Engineer: The target is a nitrogen fixation protein from Alphaproteobacteria: MMLIGVTSQNFKTITKHAAKTRRFIIYSVDANEQIEETKRLDLPIEESLKEYDRKAIHPIYAVDVLLTGSCGDKFKKRLKRFDVDVVETDEADPLHAIKAYRADMASQTH

The starting binder is a nanobody: QVQLQESGGGLVQPGGSLRLSCAASGFSVSDYTNSWVRQAPGEGREWVSSITSDLGTTYYADSVKGRFTIARDNVKNTLYLLMDSLKSDDTAVYYCARLPPDDSNGRISWGQGTQVTVSS

The predicted pose of the binder on its target:
Amino acid sequence: MMLIGVTSQNFKTITKHAAKTRRFIIYSVDANEQIEETKRLDLPIEESLKEYDRKAIHPIYAVDVLLTGSCGDKFKKRLKRFDVDVVETDEADPLHAIKAYRADMASQTH
Amino acid sequence: QVQLQESGGGLVQPGGSLRLSCAASGFSVSDYTNSWVRQAPGEGREWVSSITSDLGTTYYADSVKGRFTIARDNVKNTLYLLMDSLKSDDTAVYYCARLPPDDSNGRISWGQGTQVTVSS
Repeated sequence: MMLIGVTSQNFKTITKHAAKTRRFIIYSVDANEQIEETKRLDLPIEESLKEYDRKAIHPIYAVDVLLTGSCGDKFKKRLKRFDVDVVETDEADPLHAIKAYRADMASQTH
Repeated sequence: QVQLQESGGGLVQPGGSLRLSCAASGFSVSDYTNSWVRQAPGEGREWVSSITSDLGTTYYADSVKGRFTIARDNVKNTLYLLMDSLKSDDTAVYYCARLPPDDSNGRISWGQGTQVTVSS
């Protein structure tokens, strides 16, 4: 089972700018590639990834992968320190983005 | 070279207490941020607690605040997690981890885990 988060300020589409994001949709992907929304994070602005203490424990660190429209290299490195892979996507729909990510990862196992 | 070995897990009743230990070798626990991370079967991981290098500032997940205490002993080179008021939701394998330095390309070093089971 894999947990995938997406940045989504409107809880419908993926947000293009990850660092200011305080809202996330969390999905699980099981061994049969079934995708289920498990949680929504609607955090105060002081708990956005921009404002949050980089050494503290952020709720999004529970995911294996974070999908977002765009982010900087320092943002990716910060999440990688907590073993969270940040992946940029052009997809606006979260389910389409998750399926595209999973398909891409399957094709890269060689 | 770098090794982390957890111990102290076991079966405990709700409301009980446990102390987990993580013996470290190949590095000094005071030189790195160290964390406890737990994972229950069929669940994602949860970062439970961290203690920073140098000053030893502590951080806790909301789910364990007020019940768990992270500590380290620099002489024994050991990390601890003191768990009080245990609940069934605390049942998981608990791993200790050494986080890479901030702004580095290093990787997390993981222990092998110790099982904690909270059951009536």

Where do they meet?

Analyst: The site combines a helical stretch of the target, carrying Lys77, Lys80, Arg81 and Phe82, with the following Asp83 and the segment from Asp53 to Asp64. The nanobody's CDR3 loop lies against that helical stretch. In its framework, Trp47 rests on target Tyr61 and Phe82, while Arg45 hydrogen-bonds to the target backbone and pairs with Asp64 and Asp83. Numbering runs sequentially along each chain, with no antibody scheme. All structures and binding effects here are computed, and none has been tested experimentally.

Engineer: What does P100D, in CDR3, do?

Analyst: It makes a far poorer predicted binder than the start. Binder Pro100 lies against target Arg81 and hydrogen-bonds to it through the backbone. Aspartate might seem a natural partner for arginine, but the variant has no reliable modeled position on the target.

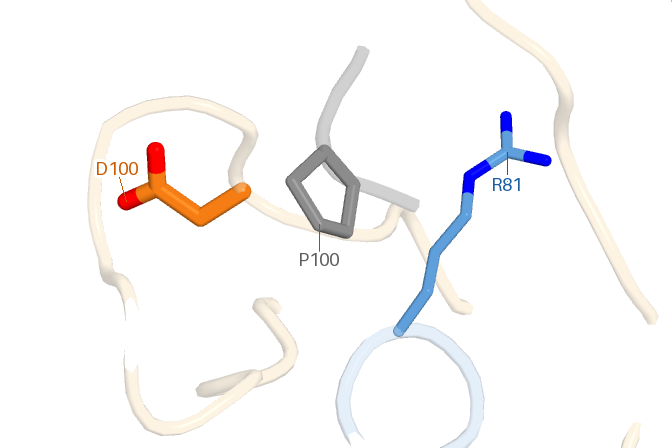
P100D laid onto the earlier design's pose beside target Arg81, with the old side chain gray, the new one orange and the target residue blue. Throughout, dashed lines are the polar contacts of just the one model drawn; the text counts only contacts that most of the models share.

Engineer: And a large aromatic residue there, P100W?

Analyst: That is predicted to destabilize the complex severely. Tryptophan can stack on arginine, yet no convincing arrangement replaces proline's contact with target Arg81. The ring may be too bulky, or the loop may need proline's constrained backbone.

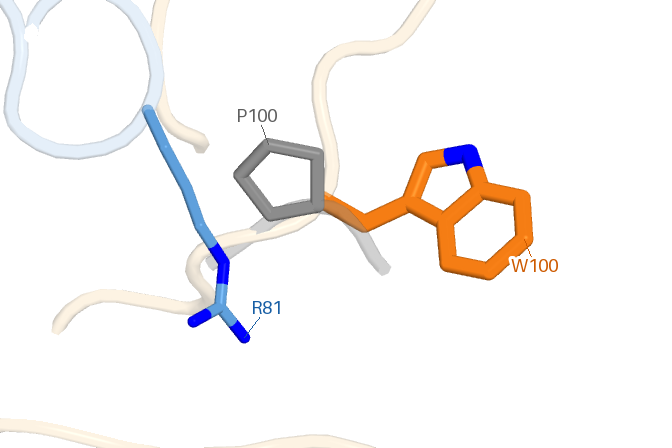
P100W superimposed on the earlier design's pose, with target Arg81.

Engineer: How does P100E compare?

Analyst: It too is a much poorer predicted binder than the start. Glutamate reaches farther than aspartate, but its placement is just as unresolved. A charge complementary to target Arg81 apparently cannot substitute for proline's shape.

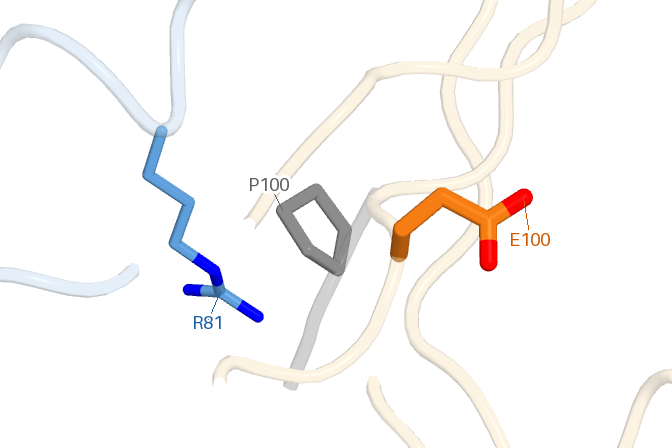
P100E placed on the earlier design's pose, next to target Arg81.

Engineer: What about D103T, farther along CDR3?

Analyst: Predicted binding is about the same, so the start remains the best design so far. Binder Asp103 makes a backbone hydrogen bond to target Lys77, whereas threonine has no persistent contact. Binder Arg45 gains a hydrogen bond to the backbone of target Tyr61. Either these changes offset each other or neither matters much.

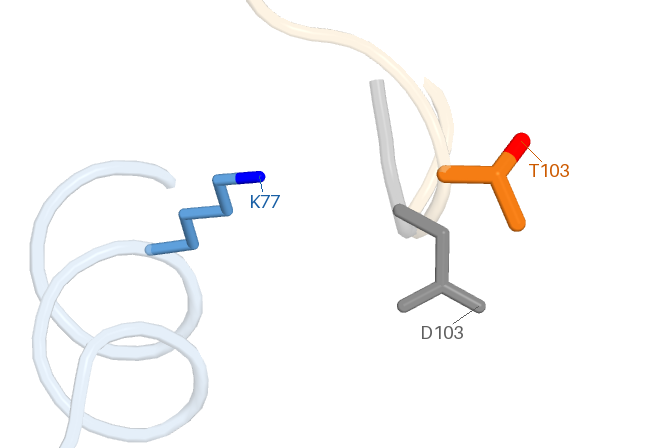
D103T shown with target Lys77.

Engineer: What happens with L99Q, in the same loop?

Analyst: The variant is a poorer predicted binder. Binder Leu99 nestles against target Arg81 and Phe82, and with glutamine the complex cannot be modeled with confidence. A polar amide is probably a poor match for the phenyl ring and the hydrocarbon part of the arginine.

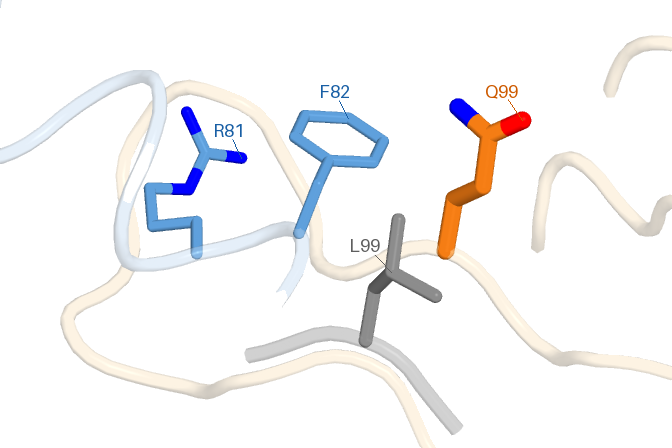
L99Q shown with target Arg81 and Phe82.

Engineer: And T33D, in CDR1?

Analyst: This replacement is predicted to stabilize the complex, and the variant becomes the best design so far. Binder Thr33 only grazes target Arg81, while aspartate forms salt bridges with target Arg54 and Arg81. Placing a negative charge between those arginines plausibly explains the gain.

Other contacts shift too. Binder Arg45 and Ser50 gain hydrogen bonds to the backbones of target Tyr61 and Lys55, respectively, and binder Trp47 meets target Ala56. Binder Tyr59 loses its contacts with target Asp53, Ala56 and Ile57.

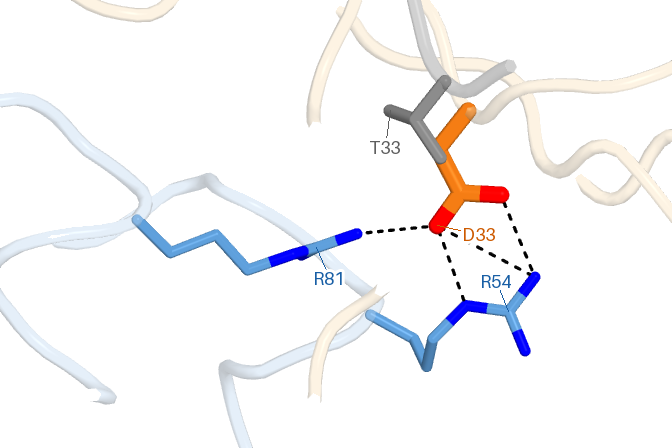
T33D shown with target Arg54 and Arg81.

Engineer: With Asp33 carried forward, what does D102Y do in CDR3?

Analyst: It leaves predicted binding essentially unchanged and is not kept. Binder Asp102 sits near target Asp53, a like charge. Tyrosine removes that pairing, lies against Asp53 and hydrogen-bonds to it, while binder Asp33 loses its salt bridge to target Arg54. Better-looking local chemistry brings no net benefit here.

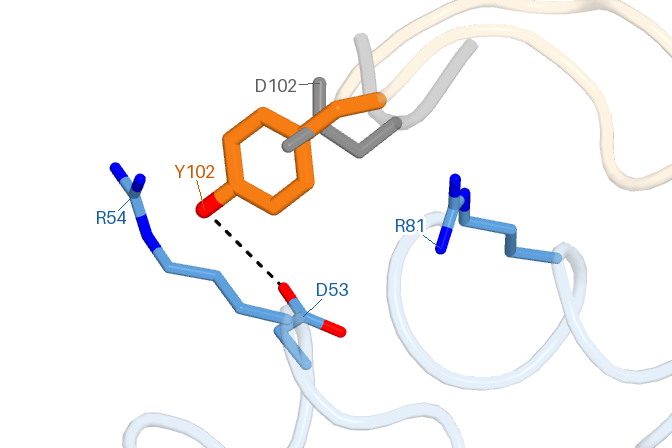
D102Y shown with target Asp53, Arg54 and Arg81.

Engineer: Back at position 100, how does the hydrophobic P100L fare?

Analyst: It is a far poorer predicted binder than the best design so far. Proline's fit against target Arg81 gives way to an uncertain binding mode, which suggests that a nonpolar side chain alone is insufficient.

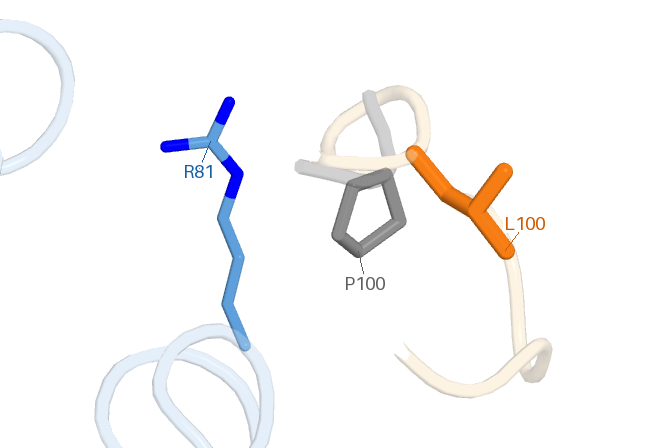
P100L overlaid on the earlier design's pose, with target Arg81.

Engineer: And the polar, uncharged P100Q?

Analyst: It is predicted to destabilize the complex greatly, again leaving no dependable model of the contact with target Arg81. Acidic, aromatic, aliphatic and neutral polar replacements all fare badly. The likeliest common cause is the loss of proline's ring, which may hold the backbone in position for its hydrogen bond.

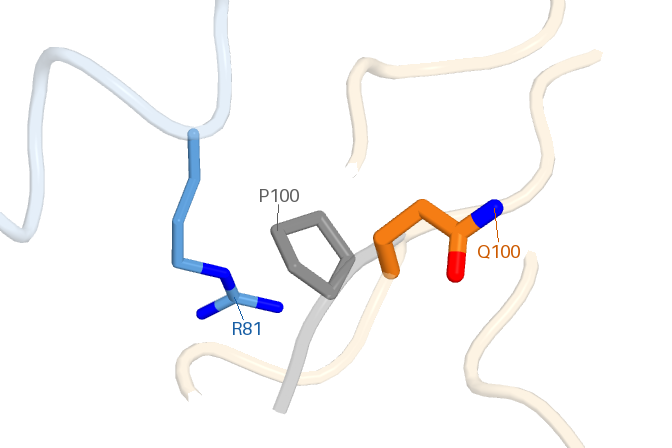
P100Q shown with target Arg81.

Engineer: What comes of D102P?

Analyst: This variant is a better predicted binder and takes over as the best design so far. Binder residue 102 no longer puts a negative charge near target Asp53, and the proline rests against target Arg81. Tyrosine also removes the charge without improving matters, so the benefit probably involves the new packing or a stiffer loop.

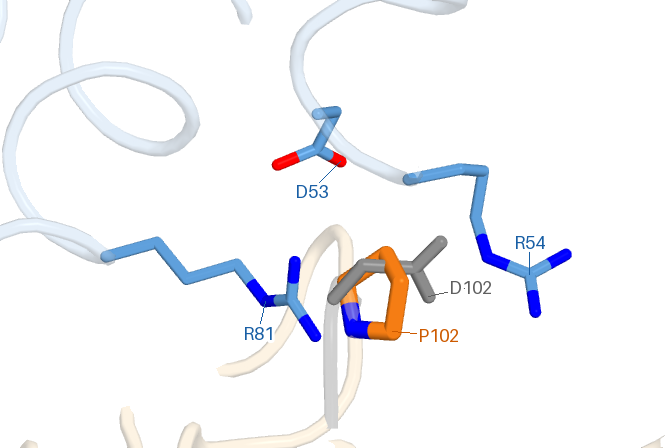
D102P shown with target Asp53, Arg54 and Arg81.

Engineer: On top of T33D+D102P, what does D54E do in CDR2?

Analyst: Predicted stability holds roughly level, and the aspartate stays. Binder Asp54 forms a salt bridge with target Arg54, but the longer glutamate finds no lasting partner. Binder Asp33 also loses its bridge to that arginine. Tolerance of these losses suggests that pairing with Arg54, in a target loop, contributes relatively little.

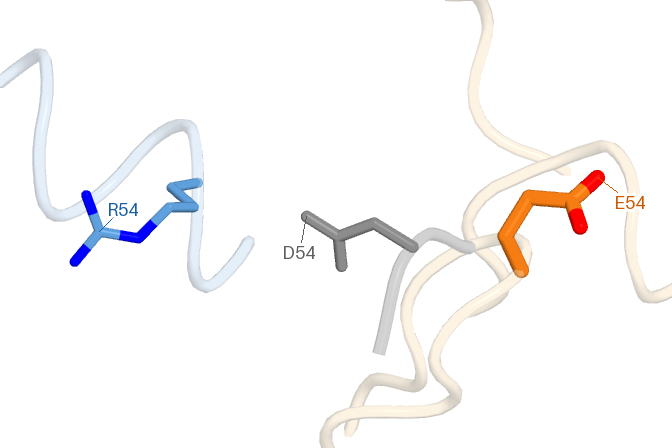
The binder replacement D54E shown with target Arg54.

Engineer: What about S35Y, in CDR1?

Analyst: It is predicted to destabilize the complex. Binder Ser35 scarcely reaches target Ala56. Tyrosine hydrogen-bonds to the backbone of target Arg54 and presses against Phe82, and binder Arg45 adds packing with target Asp83. These gains do not explain the result, though fitting a large ring into a serine's space may carry a cost.

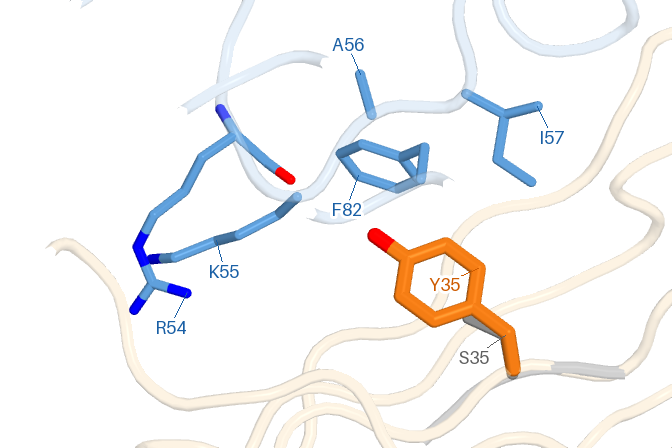
S35Y shown with target Arg54, Lys55, Ala56, Ile57 and Phe82.

Engineer: And N105L, in CDR3?

Analyst: The result is a poorer predicted binder, so asparagine stays. Binder Asn105 only brushes target Lys77, whereas leucine packs against it. The closer contact does not account for the decline. Possibly this lysine-rich surface suits a polar neighbor better.

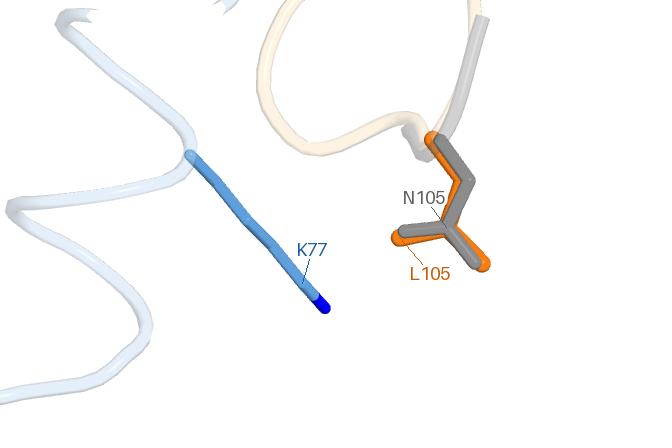
N105L shown with target Lys77.

Engineer: How does I108P, near the end of CDR3, turn out?

Analyst: It is predicted to stabilize the complex and joins T33D+D102P in the best design so far. Binder Ile108 contacts target Arg81 and Phe82, and proline keeps those while reaching Asp83. Binder Arg45 also gains packing with target Ala62 and Asp83 and a salt bridge with Asp64. The compact ring may let both loop and framework settle more snugly.

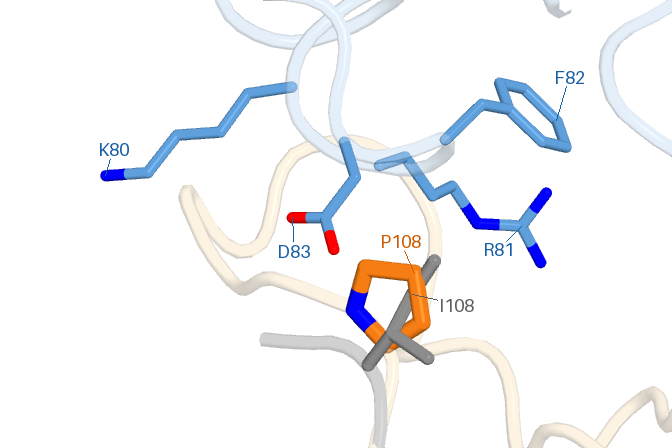
I108P shown with target Lys80, Arg81, Phe82 and Asp83.

Engineer: What if that position then becomes leucine, P108L?

Analyst: That gives a poorer predicted binder, and proline is retained. Leucine still touches target Phe82 and Asp83 but loses Arg81. Binder Asn105 gives up its hydrogen bonds to target Lys80 and trades packing against Lys77 for a hydrogen bond, while binder Tyr59 picks up target Arg54. With isoleucine and leucine both behind proline, loop shape seems to matter more than hydrophobic bulk.

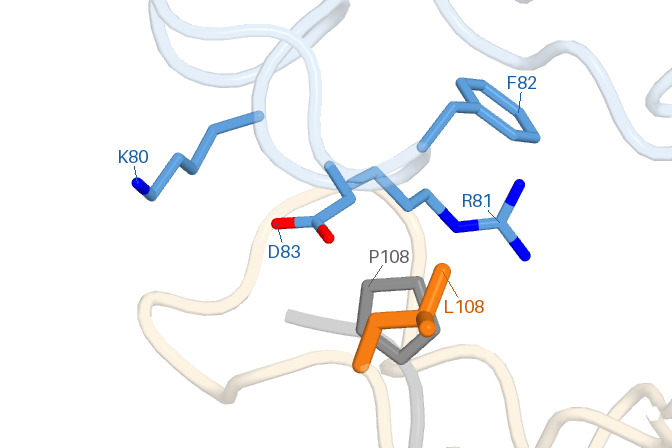
P108L shown with target Lys80, Arg81, Phe82 and Asp83.

Engineer: What does D103Y do?

Analyst: It makes no appreciable difference to predicted binding and is not carried forward. In this design, binder Asp103 hardly meets target Lys77. Tyrosine hydrogen-bonds to target Asp53 and Arg78 and lies against Lys74 and Arg78, while binder Asp33 loses packing with target Arg54. Threonine is neutral here too, so the position appears tolerant, and added contacts need not add affinity.

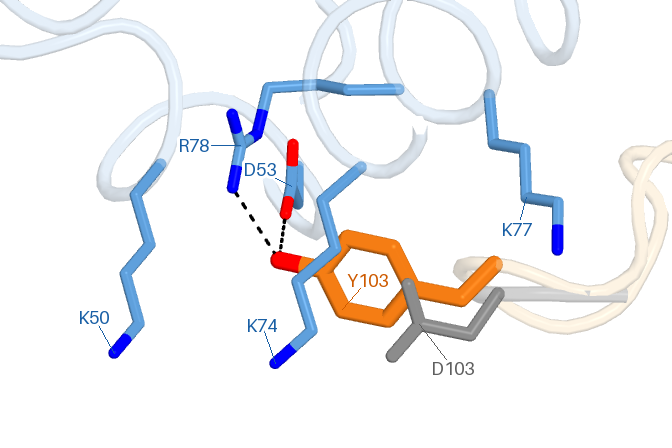
D103Y shown with target Lys50, Asp53, Lys74, Lys77 and Arg78.

Engineer: And D33K, in CDR1?

Analyst: The variant is a far poorer predicted binder. Binder Asp33 rests against target Arg54 and forms salt bridges with Arg54 and Arg81. With lysine, no trustworthy complex emerges, probably because a longer, positive side chain is repelled by those arginines.

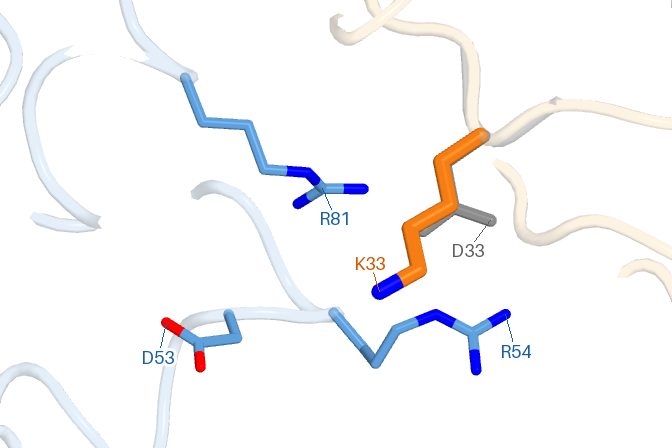
D33K laid onto the earlier design's pose, with target Asp53, Arg54 and Arg81.

Engineer: Which design is best overall?

Analyst: T33D+D102P+I108P, a far better predicted binder than the start, with a confidently modeled interface. Its sequence is: QVQLQESGGGLVQPGGSLRLSCAASGFSVSDYDNSWVRQAPGEGREWVSSITSDLGTTYYADSVKGRFTIARDNVKNTLYLLMDSLKSDDTAVYYCARLPPPDSNGRPSWGQGTQVTVSS

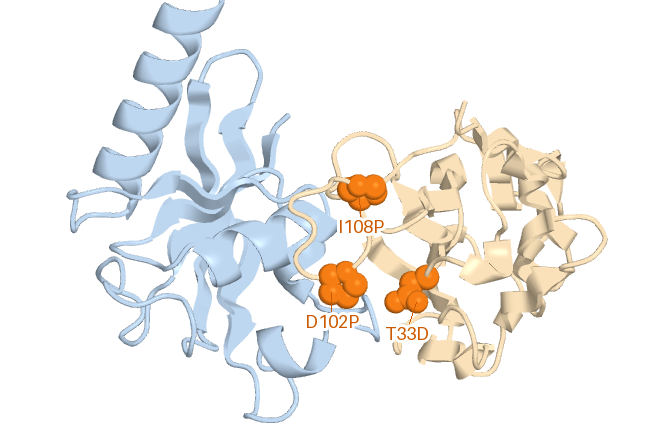
The whole final complex, with the target pale blue, the binder pale orange and the side chains that differ from the start as orange spheres.

Engineer: So what does this target want from a binder?

Analyst: The predictions favor surrounding target Arg81 and the neighboring Phe82. On the binder, that means a negative aspartate at 33, a nonpolar leucine at 99, and prolines at 100, 102 and 108, which touch Arg81 and probably shape CDR3.

The modeled interface also draws on the framework, with Arg45 engaging the target backbone and Asp64, Trp47 covering target Tyr61 and Phe82, and Trp110 meeting target Asp83. In CDR3, Arg107 pairs with target Asp83 and Asp85. No variant probes these binder positions, so their importance is inferred from contacts alone.

The predictions prefer a small serine at binder position 35 and a polar asparagine at 105, which hydrogen-bonds to target Lys80 in the final design. Binder positions 54 and 103 tolerate the replacements tried, without benefit. What the predictions disfavor most is replacing Pro100 or putting a positive charge at 33, followed by a polar residue at 99, a bulky ring at 35, or leucine at 105 or 108.